# Fitting an antibody to a Ground-like domain-containing protein

The starting design is an antibody Fv that sits against a helix and the adjoining loop of its target, a Ground-like domain-containing protein from Spirurina.

Target: MRRPVVSATPASTTSTQTARKARGAVTISENKCNSIILEDLLTKNINETDPVASKRAIHKAAQEQVNDAVIDIICSDAGFTYIVSTSEYCEAQKEKVICFIYKKP

Starting design: VH: QVQLQQSGDDLVKPGASVKLSCKASGYTFTDYAIDWIKQRPGQGLEWIGRIFTRSGSTYYNEIFKGKATLTVDISSSTAYIQLSSLSSEDSAVYFCARPTQTPYNFDYWGQGTSVTVSS VL: DIQMTQSPASLSASVGETVTITCRTSGDIFNNLAWYQQKQGKSPQLLVYNADNLADGVPSRFSGSGSVTQYTLKISSLQPEDFGNYYCQHTYNKPYTFGGGTKVEIK

Co-folded model of the target and the binder:
């Protein structure tokens, strides 16, 4: 199983436009998760043997609990890599199923 | 003012169970998780686990599965840890702490509860 | 699980000296490292987060640095209130492990 790579725009790219600036910038690579609400949502809804069921359950729960943003969700039991630009995200795992959720800008 | 007020110290017998409390005030309880940390002299700090106060979902450090049970009572804004089958290795100070949302650091800690297991 | 190796386990220093504490990790934690100060009989208090950001209210004589697997806490011009125990912790993935601690004592 490949470990997901969380990447963000390098901290030196912009000074004022994103939460991912140099010092004090928030990047995906600084933490796998930066939202308690999203972490709770993943922890409750991941099915440890079924990434498709996980994705669907998370999406349904997000429509009720995170209705202030458009959400993207990726789940896999085979590993994946990603690069996203976001200020609120979370990656969580149960057994072999890894899910990543983020709020689109 | 954010506060995490923990229950008083306990002296308990081997094999018994104990339930410790952590009462939160000064913020919206369901907006943050509560984590528990164990400290034995000479062993440093050990992360026990996290409870999500909104849903009651938990995540445990593997070495504490079967030993610790985390629960919450939303109506009283109180988190609990129950420690079972106590032995001398469980003698420690137990802290509750609130993780920040960004980054996941512990900005507020309870004062700690000392548990002493003796025959 | 990511292991945290903190060194030294203890050190003695005089007021006004500069001391350095090191935390090494068994894998890349992508700067998800915090430093805590704990005085005898008290709960830990956050000093540094994200490797090099000072927490609110922390004196500027404290500074953090490092990346990937090696991180450092520096205390410049040590003050009497700085004696105590220091711990690093990562929050990259669960479990969130702590270093073994460093006791800073008066020489």
């Amino acid at each position: 199983m490949r470990r997901p790579v969380v990447s963000a725009t390098p901290a030196s790219t912009t000074s004022t436009q994103t939460a991912r600036k140099a010092r004090g910038a928030v990047t995906i690579s600084e933490n796998k998760c930066n939202s308690i609400i999203l972490e709770d949502l993943l922890t409750k809804n991941i099915n440890e043997t079924d990434p498709v069921a996980s994705k669907r359950a998370i999406h349904k729960a997000a429509q009720e609990q995170v209705n202030d943003a458009v959400i993207d969700i990726i789940c896999s039991d085979a590993g994946f890599t990603y690069i996203v630009s976001t200020s609120e995200y979370c990656e969580a795992q149960k057994e072999k199923v890894i899910c990543f959720i983020y709020k689109k800008p | 003012q954010v506060q995490l007020q923990q229950s008083g110290d306990d002296l308990v017998k081997p094999g018994a169970s104990v339930k410790l409390s952590c009462k939160a005030s000064g913020y919206t309880f369901t907006d943050y998780a509560i984590d528990w940390i164990k400290q034995r002299p000479g062993q440093g700090l050990e992360w026990i686990g996290r409870i999500f106060t909104r849903s009651g979902s938990t995540y445990y450090n593997e070495i504490f599965k079967g030993k610790a049970t985390l629960t919450v009572d939303i109506s009283s804004s109180t988190a609990y840890i129950q420690l079972s089958s106590l032995s001398s290795e469980d003698s420690a100070v137990y802290f509750c702490a609130r993780p920040t949302q960004t980054p996941y650091n512990f900005d507020y800690w309870g004062q700690g509860t000392s548990v002493t297991v003796s025959s | 699980d990511i292991q945290m190796t903190q060194s030294p386990a203890s050190l003695s220093a005089s007021v006004g000296e500069t001391v350095t504490i090191t935390c090494r990790t068994s894998g890349d934690i992508f700067n998800n490292l915090a430093w805590y100060q704990q005085k005898q009989g008290k709960s830990p208090q956050l000093l540094v987060y994200n490797a090099d950001n000072l927490a609110d209210g922390v004196p500027s004589r404290f500074s953090g640095s490092g990346s990937v697997t090696q991180y450092t806490l520096k205390i410049s011009s040590l003050q009497p209130e700085d004696f105590g125990n220091y711990y690093c912790q990562h929050t990259y993935n669960k479990p969130y492990t702590f270093g073994g601690g460093t006791k800073v004592e008066i020489k």

All structures here are computed, and each outcome is inferred from how a model rates the interface, not measured. Residues are numbered sequentially along each chain.

Heavy-chain Phe52 lies across target Ile36, Glu39, Asp40 and Thr43, while heavy-chain Tyr104 follows target Cys33 through Ile36 and hydrogen-bonds to target Glu39. That glutamate also forms salt bridges with heavy-chain Arg50 and light-chain Lys94. Heavy-chain Ala33 rests on target Ile36, and heavy-chain Ser55 hydrogen-bonds to target Asp40. Light-chain Asn32 and Tyr92 meet the target loop at Glu30 through Lys32.

Each design is made from the incumbent, the best design so far.

## The target helix and its adjoining loop

What happens with heavy-chain Asp31 to Ser, Ser55 to Asp and Pro99 to Lys?

Prediction: The combination is strongly harmful, and the starting design stays. No reliable pose emerges, so the old contacts are the only guide. Heavy-chain Asp55 would put a negative charge beside target Asp40, where serine offered a hydrogen bond, and heavy-chain Lys99 would bring a charge near the hydrophobic target Ile36. Either could be costly.

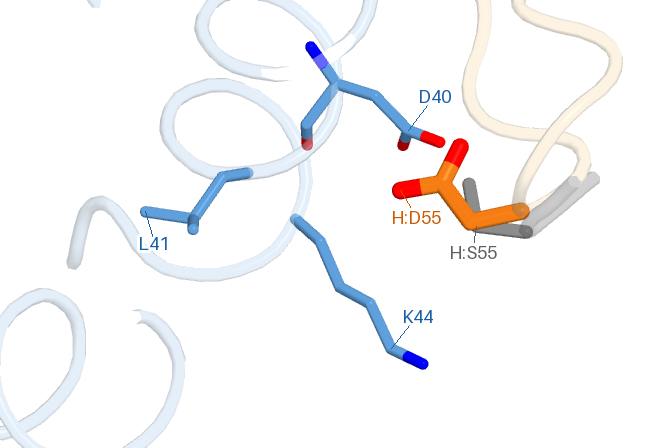
Heavy-chain Ser55 to Asp is laid onto the earlier pose, with the old side chain gray, the new one orange, and target Asp40, Leu41 and Lys44 blue. Here and below, any dashes link polar atoms that lie close in one sampled model; some don't hold up in repeat predictions, and the text doesn't count them.

How does a design with heavy-chain Ala33 to Thr, Arg54 to Tyr and Ser57 to Thr fare?

Prediction: The effect is strongly negative. The antibody cannot be placed with confidence. Of the three original residues, only heavy-chain Ala33 sits snugly on the target, at Ile36, and a branched threonine may crowd that spot.

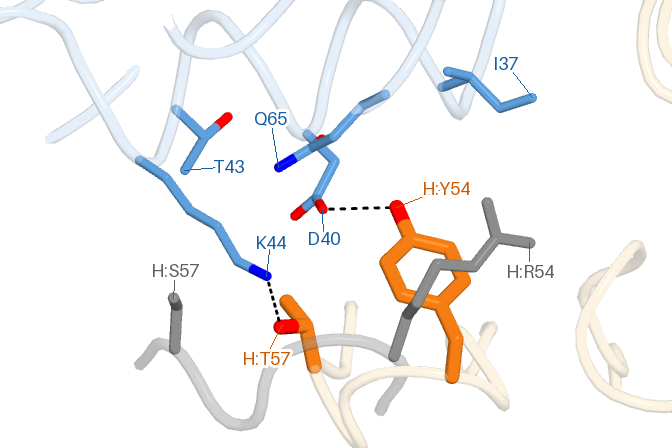
Heavy-chain Arg54 to Tyr and Ser57 to Thr appear with target Ile37, Asp40, Thr43, Lys44 and Gln65.

What about heavy-chain Tyr59 to Glu with light-chain Asn32 to Arg and Asp52 to Gly?

Prediction: This is very harmful, leaving the pose uncertain and the incumbent unchanged. Light-chain Asn32 hydrogen-bonds to the backbone of target Glu30 and Asn31, an arrangement that a much longer arginine may not reproduce. The other two positions have little or no contact to lose.

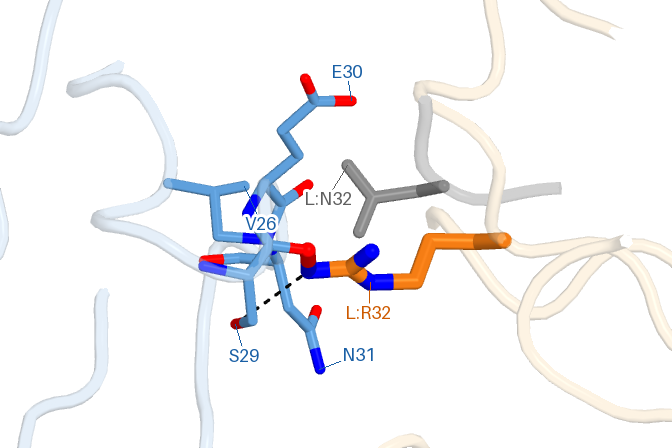
Light-chain Asn32 to Arg is shown near target Val26, Ser29, Glu30 and Asn31.

## Around target Ile36 and the third heavy-chain loop

What follows from heavy-chain Arg54 to Tyr and Pro99 to Ile with light-chain Phe30 to Arg?

Prediction: The effect is strongly positive, and this design becomes the incumbent. Heavy-chain Ile99 packs against target Ile36, which proline only grazed, plausibly burying more hydrophobic surface. Heavy-chain Tyr54 rests on target Gln65, replacing arginine's faint contacts, while light-chain position 30 remains marginal.

The pose shifts, and heavy-chain Gln101 and Thr102 gain hydrogen bonds to the target backbone at Ile36 and Asn34, respectively. No substitution earns sole credit, and the same tyrosine has already appeared in a much poorer design.

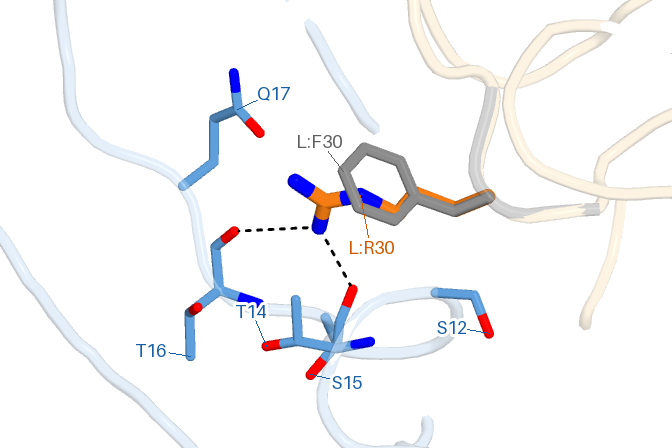
Light-chain Phe30 to Arg is drawn in the new pose with target Ser15, Thr16 and Gln17.

What do heavy-chain Thr102 to Ile and light-chain Arg30 to His do?

Prediction: The pair is helpful, and both are carried forward. Like threonine, heavy-chain Ile102 makes a backbone hydrogen bond with target Asn34 and leans on target Glu88. Light-chain His30 has no lasting contact. The contacts do not explain the gain.

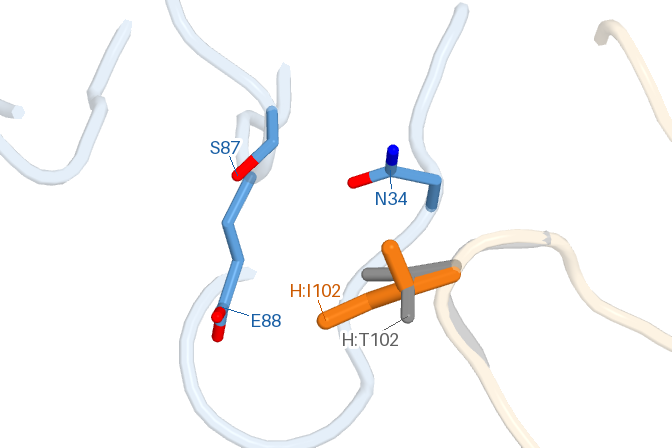
Heavy-chain Thr102 to Ile appears beside target Asn34, Ser87 and Glu88.

How does the interface respond to heavy-chain Ile99 to His and Tyr104 to Gly, plus light-chain Tyr92 to Asp and Tyr96 to His?

Prediction: The set is very harmful and yields no dependable pose. Glycine removes the heavy-chain Tyr104 ring that lines the target loop, along with the hydroxyl available to target Glu39. The side chains packed against target Ile36 and Lys32 at heavy-chain 99 and light-chain 92 also become more polar, so several losses probably add up.

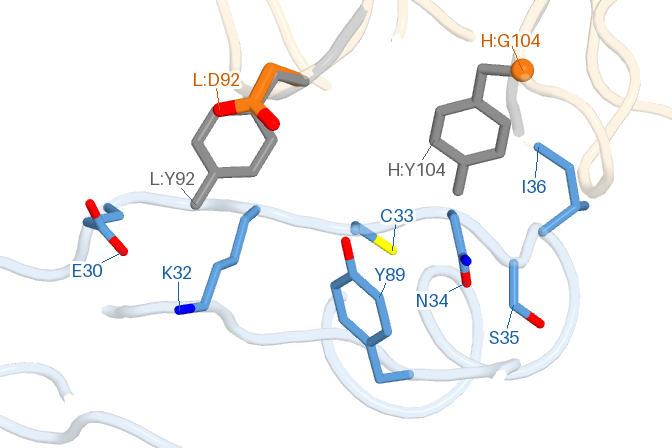
Light-chain Tyr92 to Asp and heavy-chain Tyr104 to Gly are laid onto the earlier pose beside target Lys32 through Ile36.

## The second heavy-chain loop and the rim

What comes of heavy-chain Phe52 to Met, Tyr54 to Ser and Ile102 to Ser?

Prediction: The effect is large and negative, so the incumbent stays. Heavy-chain Met52 still reaches target Ile36 and Asp40 but loses Glu39 and Thr43, and heavy-chain Ser54 gives up target Gln65. Heavy-chain Ser102 adds a hydrogen bond to the backbone of target Asn34, apparently too little to replace the broad surfaces of two aromatic rings.

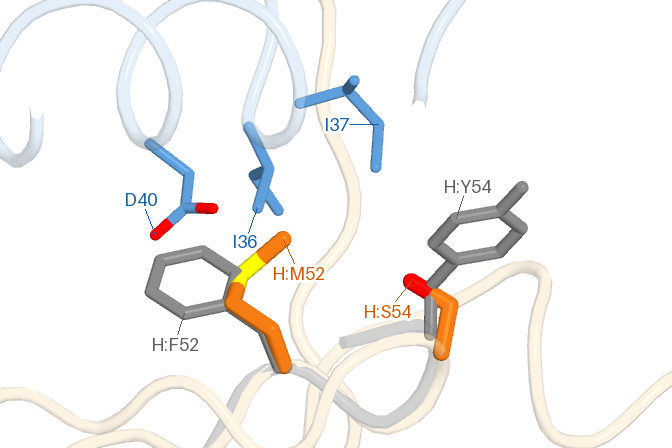
Heavy-chain Phe52 to Met and Tyr54 to Ser are shown with target Ile36, Ile37 and Asp40.

What about heavy-chain Gly56 to Glu, Ser57 to Ala, Ile102 to Thr and Pro103 to Thr?

Prediction: Together they are helpful, and all four enter the incumbent. In a shifted pose, heavy-chain Ala57 meets target Lys44 as well as Thr43, and the unchanged heavy-chain Ser55 gains packing and a backbone hydrogen bond with that lysine.

Heavy-chain position 102 loses its hydrogen bond to target Asn34, while heavy-chain Gln101 now bonds to target Ile36 backbone to backbone. Heavy-chain Glu56 and Thr103 make no persistent contact. A closer fit along the helix may account for the gain.

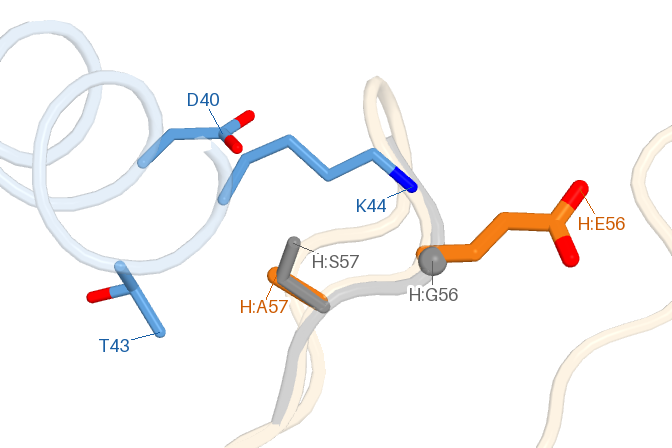
Heavy-chain Ser57 to Ala and Gly56 to Glu are drawn in the new pose with target Asp40, Thr43 and Lys44.

What happens with heavy-chain Asp31 to Gly and light-chain His30 to Arg?

Prediction: The pair is harmless but brings no clear gain, so it is not kept. Although the pose shifts, neither position holds the target steadily before or after, which fits a neutral result.

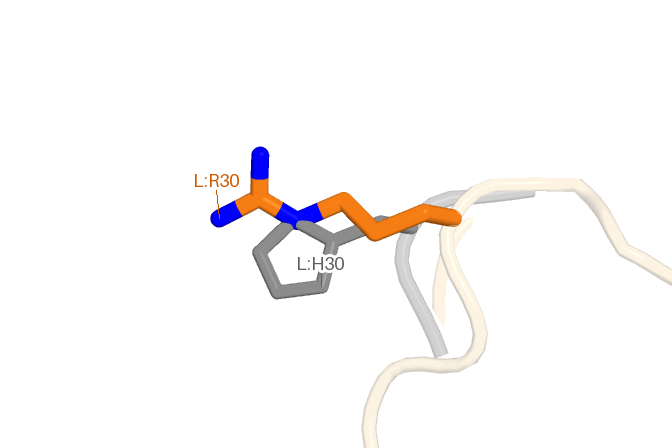
Light-chain His30 to Arg is shown with no target residue close enough to draw.

## Around target Glu39 and Lys32

How do heavy-chain Ala33 to Phe and Tyr104 to Arg fare with light-chain Lys94 to Ala?

Prediction: They are harmful. The antibody adopts a different pose, in which heavy-chain Arg104 leaves the target loop for a salt bridge with target Asp40. Heavy-chain position 33 moves from target Ile36 to Glu39, and light-chain Ala94 touches Ile36 in place of lysine's salt bridge to Glu39. The new contacts seem not to repay those lost.

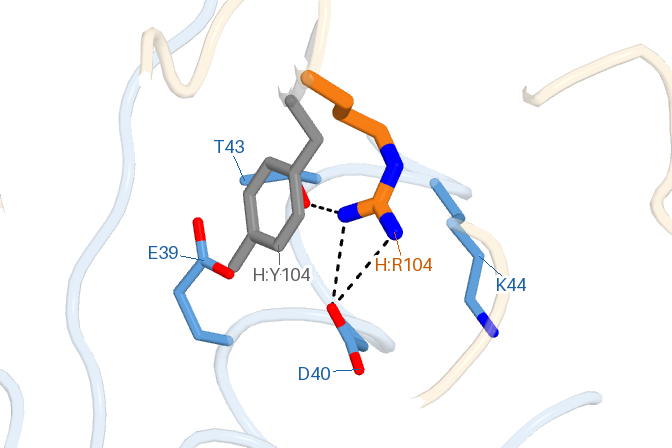
Heavy-chain Tyr104 to Arg is drawn in the new pose with target Glu39, Asp40, Thr43 and Lys44.

What results from heavy-chain Phe52 to Asp and Thr58 to Ser with light-chain Tyr49 to Asp?

Prediction: The effect is strongly negative, with no trustworthy pose. Heavy-chain Asp52 would replace a well-packed ring with a negative charge next to target Glu39 and Asp40. Repulsion and lost packing are plausible causes, though the two peripheral substitutions may contribute.

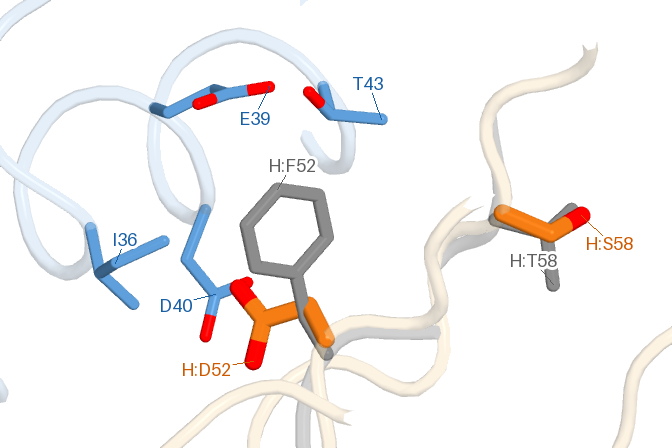
Heavy-chain Phe52 to Asp and Thr58 to Ser are laid onto the earlier pose near target Ile36, Glu39, Asp40 and Thr43.

What do heavy-chain Ile99 to Val and light-chain Thr91 to Tyr and Asn93 to Asp bring?

Prediction: Their effect is negative. Light-chain Asp93 gains a salt bridge with target Lys32 but loses asparagine's hydrogen bond to the backbone of target Glu30, perhaps because a carboxylate cannot donate one. Heavy-chain Val99 still meets target Ile36, and light-chain Tyr91 finds no steady partner. The pose also shifts, and heavy-chain Ser55 trades its backbone bond to target Lys44 for one to Asp40.

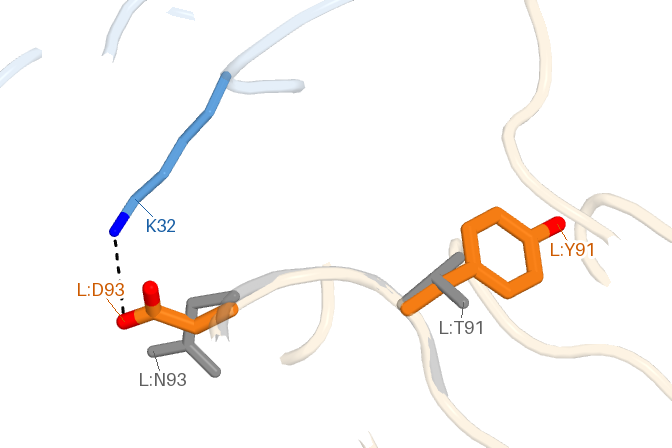
Light-chain Asn93 to Asp and Thr91 to Tyr appear with target Lys32.

What about heavy-chain Arg50 to Thr, Ser55 to Ala and Tyr59 to Ala, with light-chain Asp56 to Ala?

Prediction: These are strongly harmful, and the antibody's placement becomes uncertain. Threonine cannot supply the salt bridge from heavy-chain Arg50 to target Glu39, and alanine lacks the hydroxyl that heavy-chain Ser55 offers target Asp40. Both acids probably lose a partner.

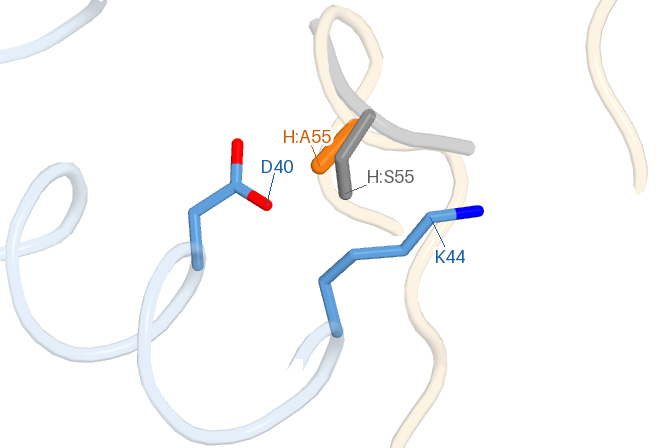
Heavy-chain Ser55 to Ala is laid onto the earlier pose beside target Asp40 and Lys44.

How does a design with heavy-chain Arg50 to Lys and Thr102 to Val and light-chain Asn93 to Arg compare?

Prediction: The change is harmful. In a shifted pose, heavy-chain Lys50 keeps the positive charge yet only brushes target Ile36 and Glu39, suggesting that arginine's reach and shape matter too. Light-chain Arg93 loses the contacts with target Glu30 and Lys32, while heavy-chain position 102 still just grazes target Asn34.

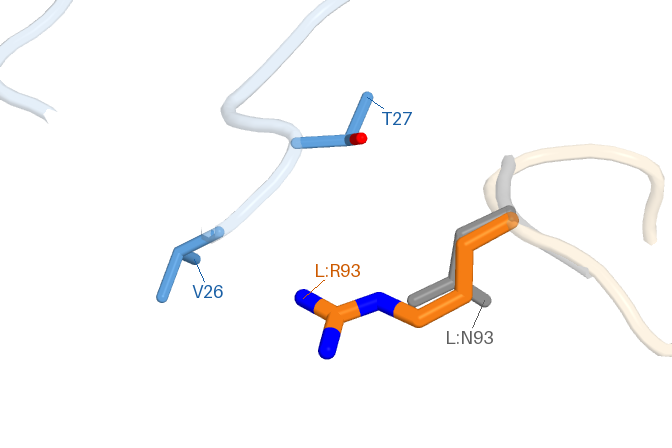
Light-chain Asn93 to Arg is drawn in the new pose with target Val26 and Thr27.

What follows from heavy-chain Arg50 to Ser and Tyr104 to Trp with light-chain Tyr96 to Gly?

Prediction: The effect is strongly negative, and no convincing pose is found. Serine lacks arginine's charge and tryptophan lacks tyrosine's hydroxyl, so target Glu39 probably loses two polar partners. Glycine also removes a light-chain ring at that glutamate's edge.

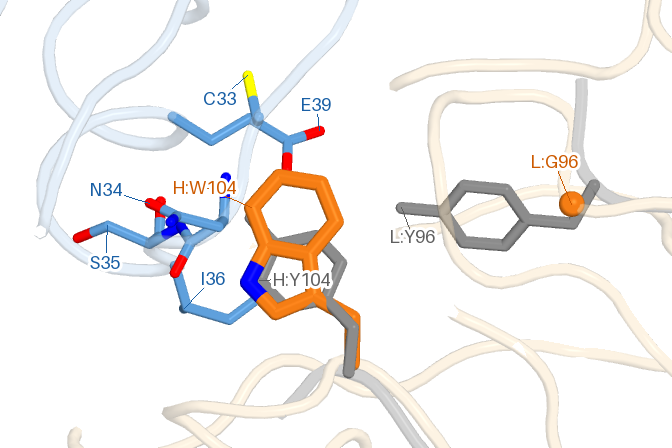
Heavy-chain Tyr104 to Trp and light-chain Tyr96 to Gly are laid onto the earlier pose with target Cys33 through Ile36 and Glu39.

## The whole interface

The best design is the incumbent formed by heavy-chain Gly56 to Glu, Ser57 to Ala, Ile102 to Thr and Pro103 to Thr. It also carries heavy-chain Tyr54 and Ile99 and light-chain His30, with heavy-chain Thr102 back as it began. Its interface is confidently modelled and predicted to be far better than the starting one.

Final design: VH: QVQLQQSGDDLVKPGASVKLSCKASGYTFTDYAIDWIKQRPGQGLEWIGRIFTYSEATYYNEIFKGKATLTVDISSSTAYIQLSSLSSEDSAVYFCARITQTTYNFDYWGQGTSVTVSS VL: DIQMTQSPASLSASVGETVTITCRTSGDIHNNLAWYQQKQGKSPQLLVYNADNLADGVPSRFSGSGSVTQYTLKISSLQPEDFGNYYCQHTYNKPYTFGGGTKVEIK

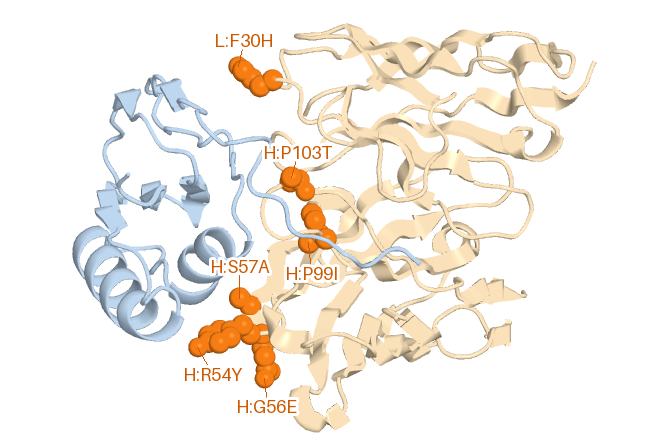
The final complex shows the target in pale blue and the antibody in pale orange, with side chains that differ from the start as orange spheres.

Because every design changes several residues, preferences at single positions remain inferences. Around target Ile36, the predictions favor hydrophobic cover from a small heavy-chain Ala33, an aliphatic Ile99 and an aromatic Phe52. For target Glu39, they favor positive charges at heavy-chain Arg50 and light-chain Lys94, plus heavy-chain Tyr104, which also lines the target loop.

Toward the edges, they favor a hydroxyl at heavy-chain Ser55 for target Asp40, a small heavy-chain Ala57 against target Thr43 and Lys44, and a heavy-chain Tyr54 ring on target Gln65. Beside target Lys32, they favor the ring of light-chain Tyr92 and the neutral amide of Asn93. They argue against acids at heavy-chain 52 or 55, extra bulk at heavy-chain 33, polar or charged side chains at heavy-chain 99, and replacing heavy-chain Arg50 or Tyr104, even with a close chemical relative.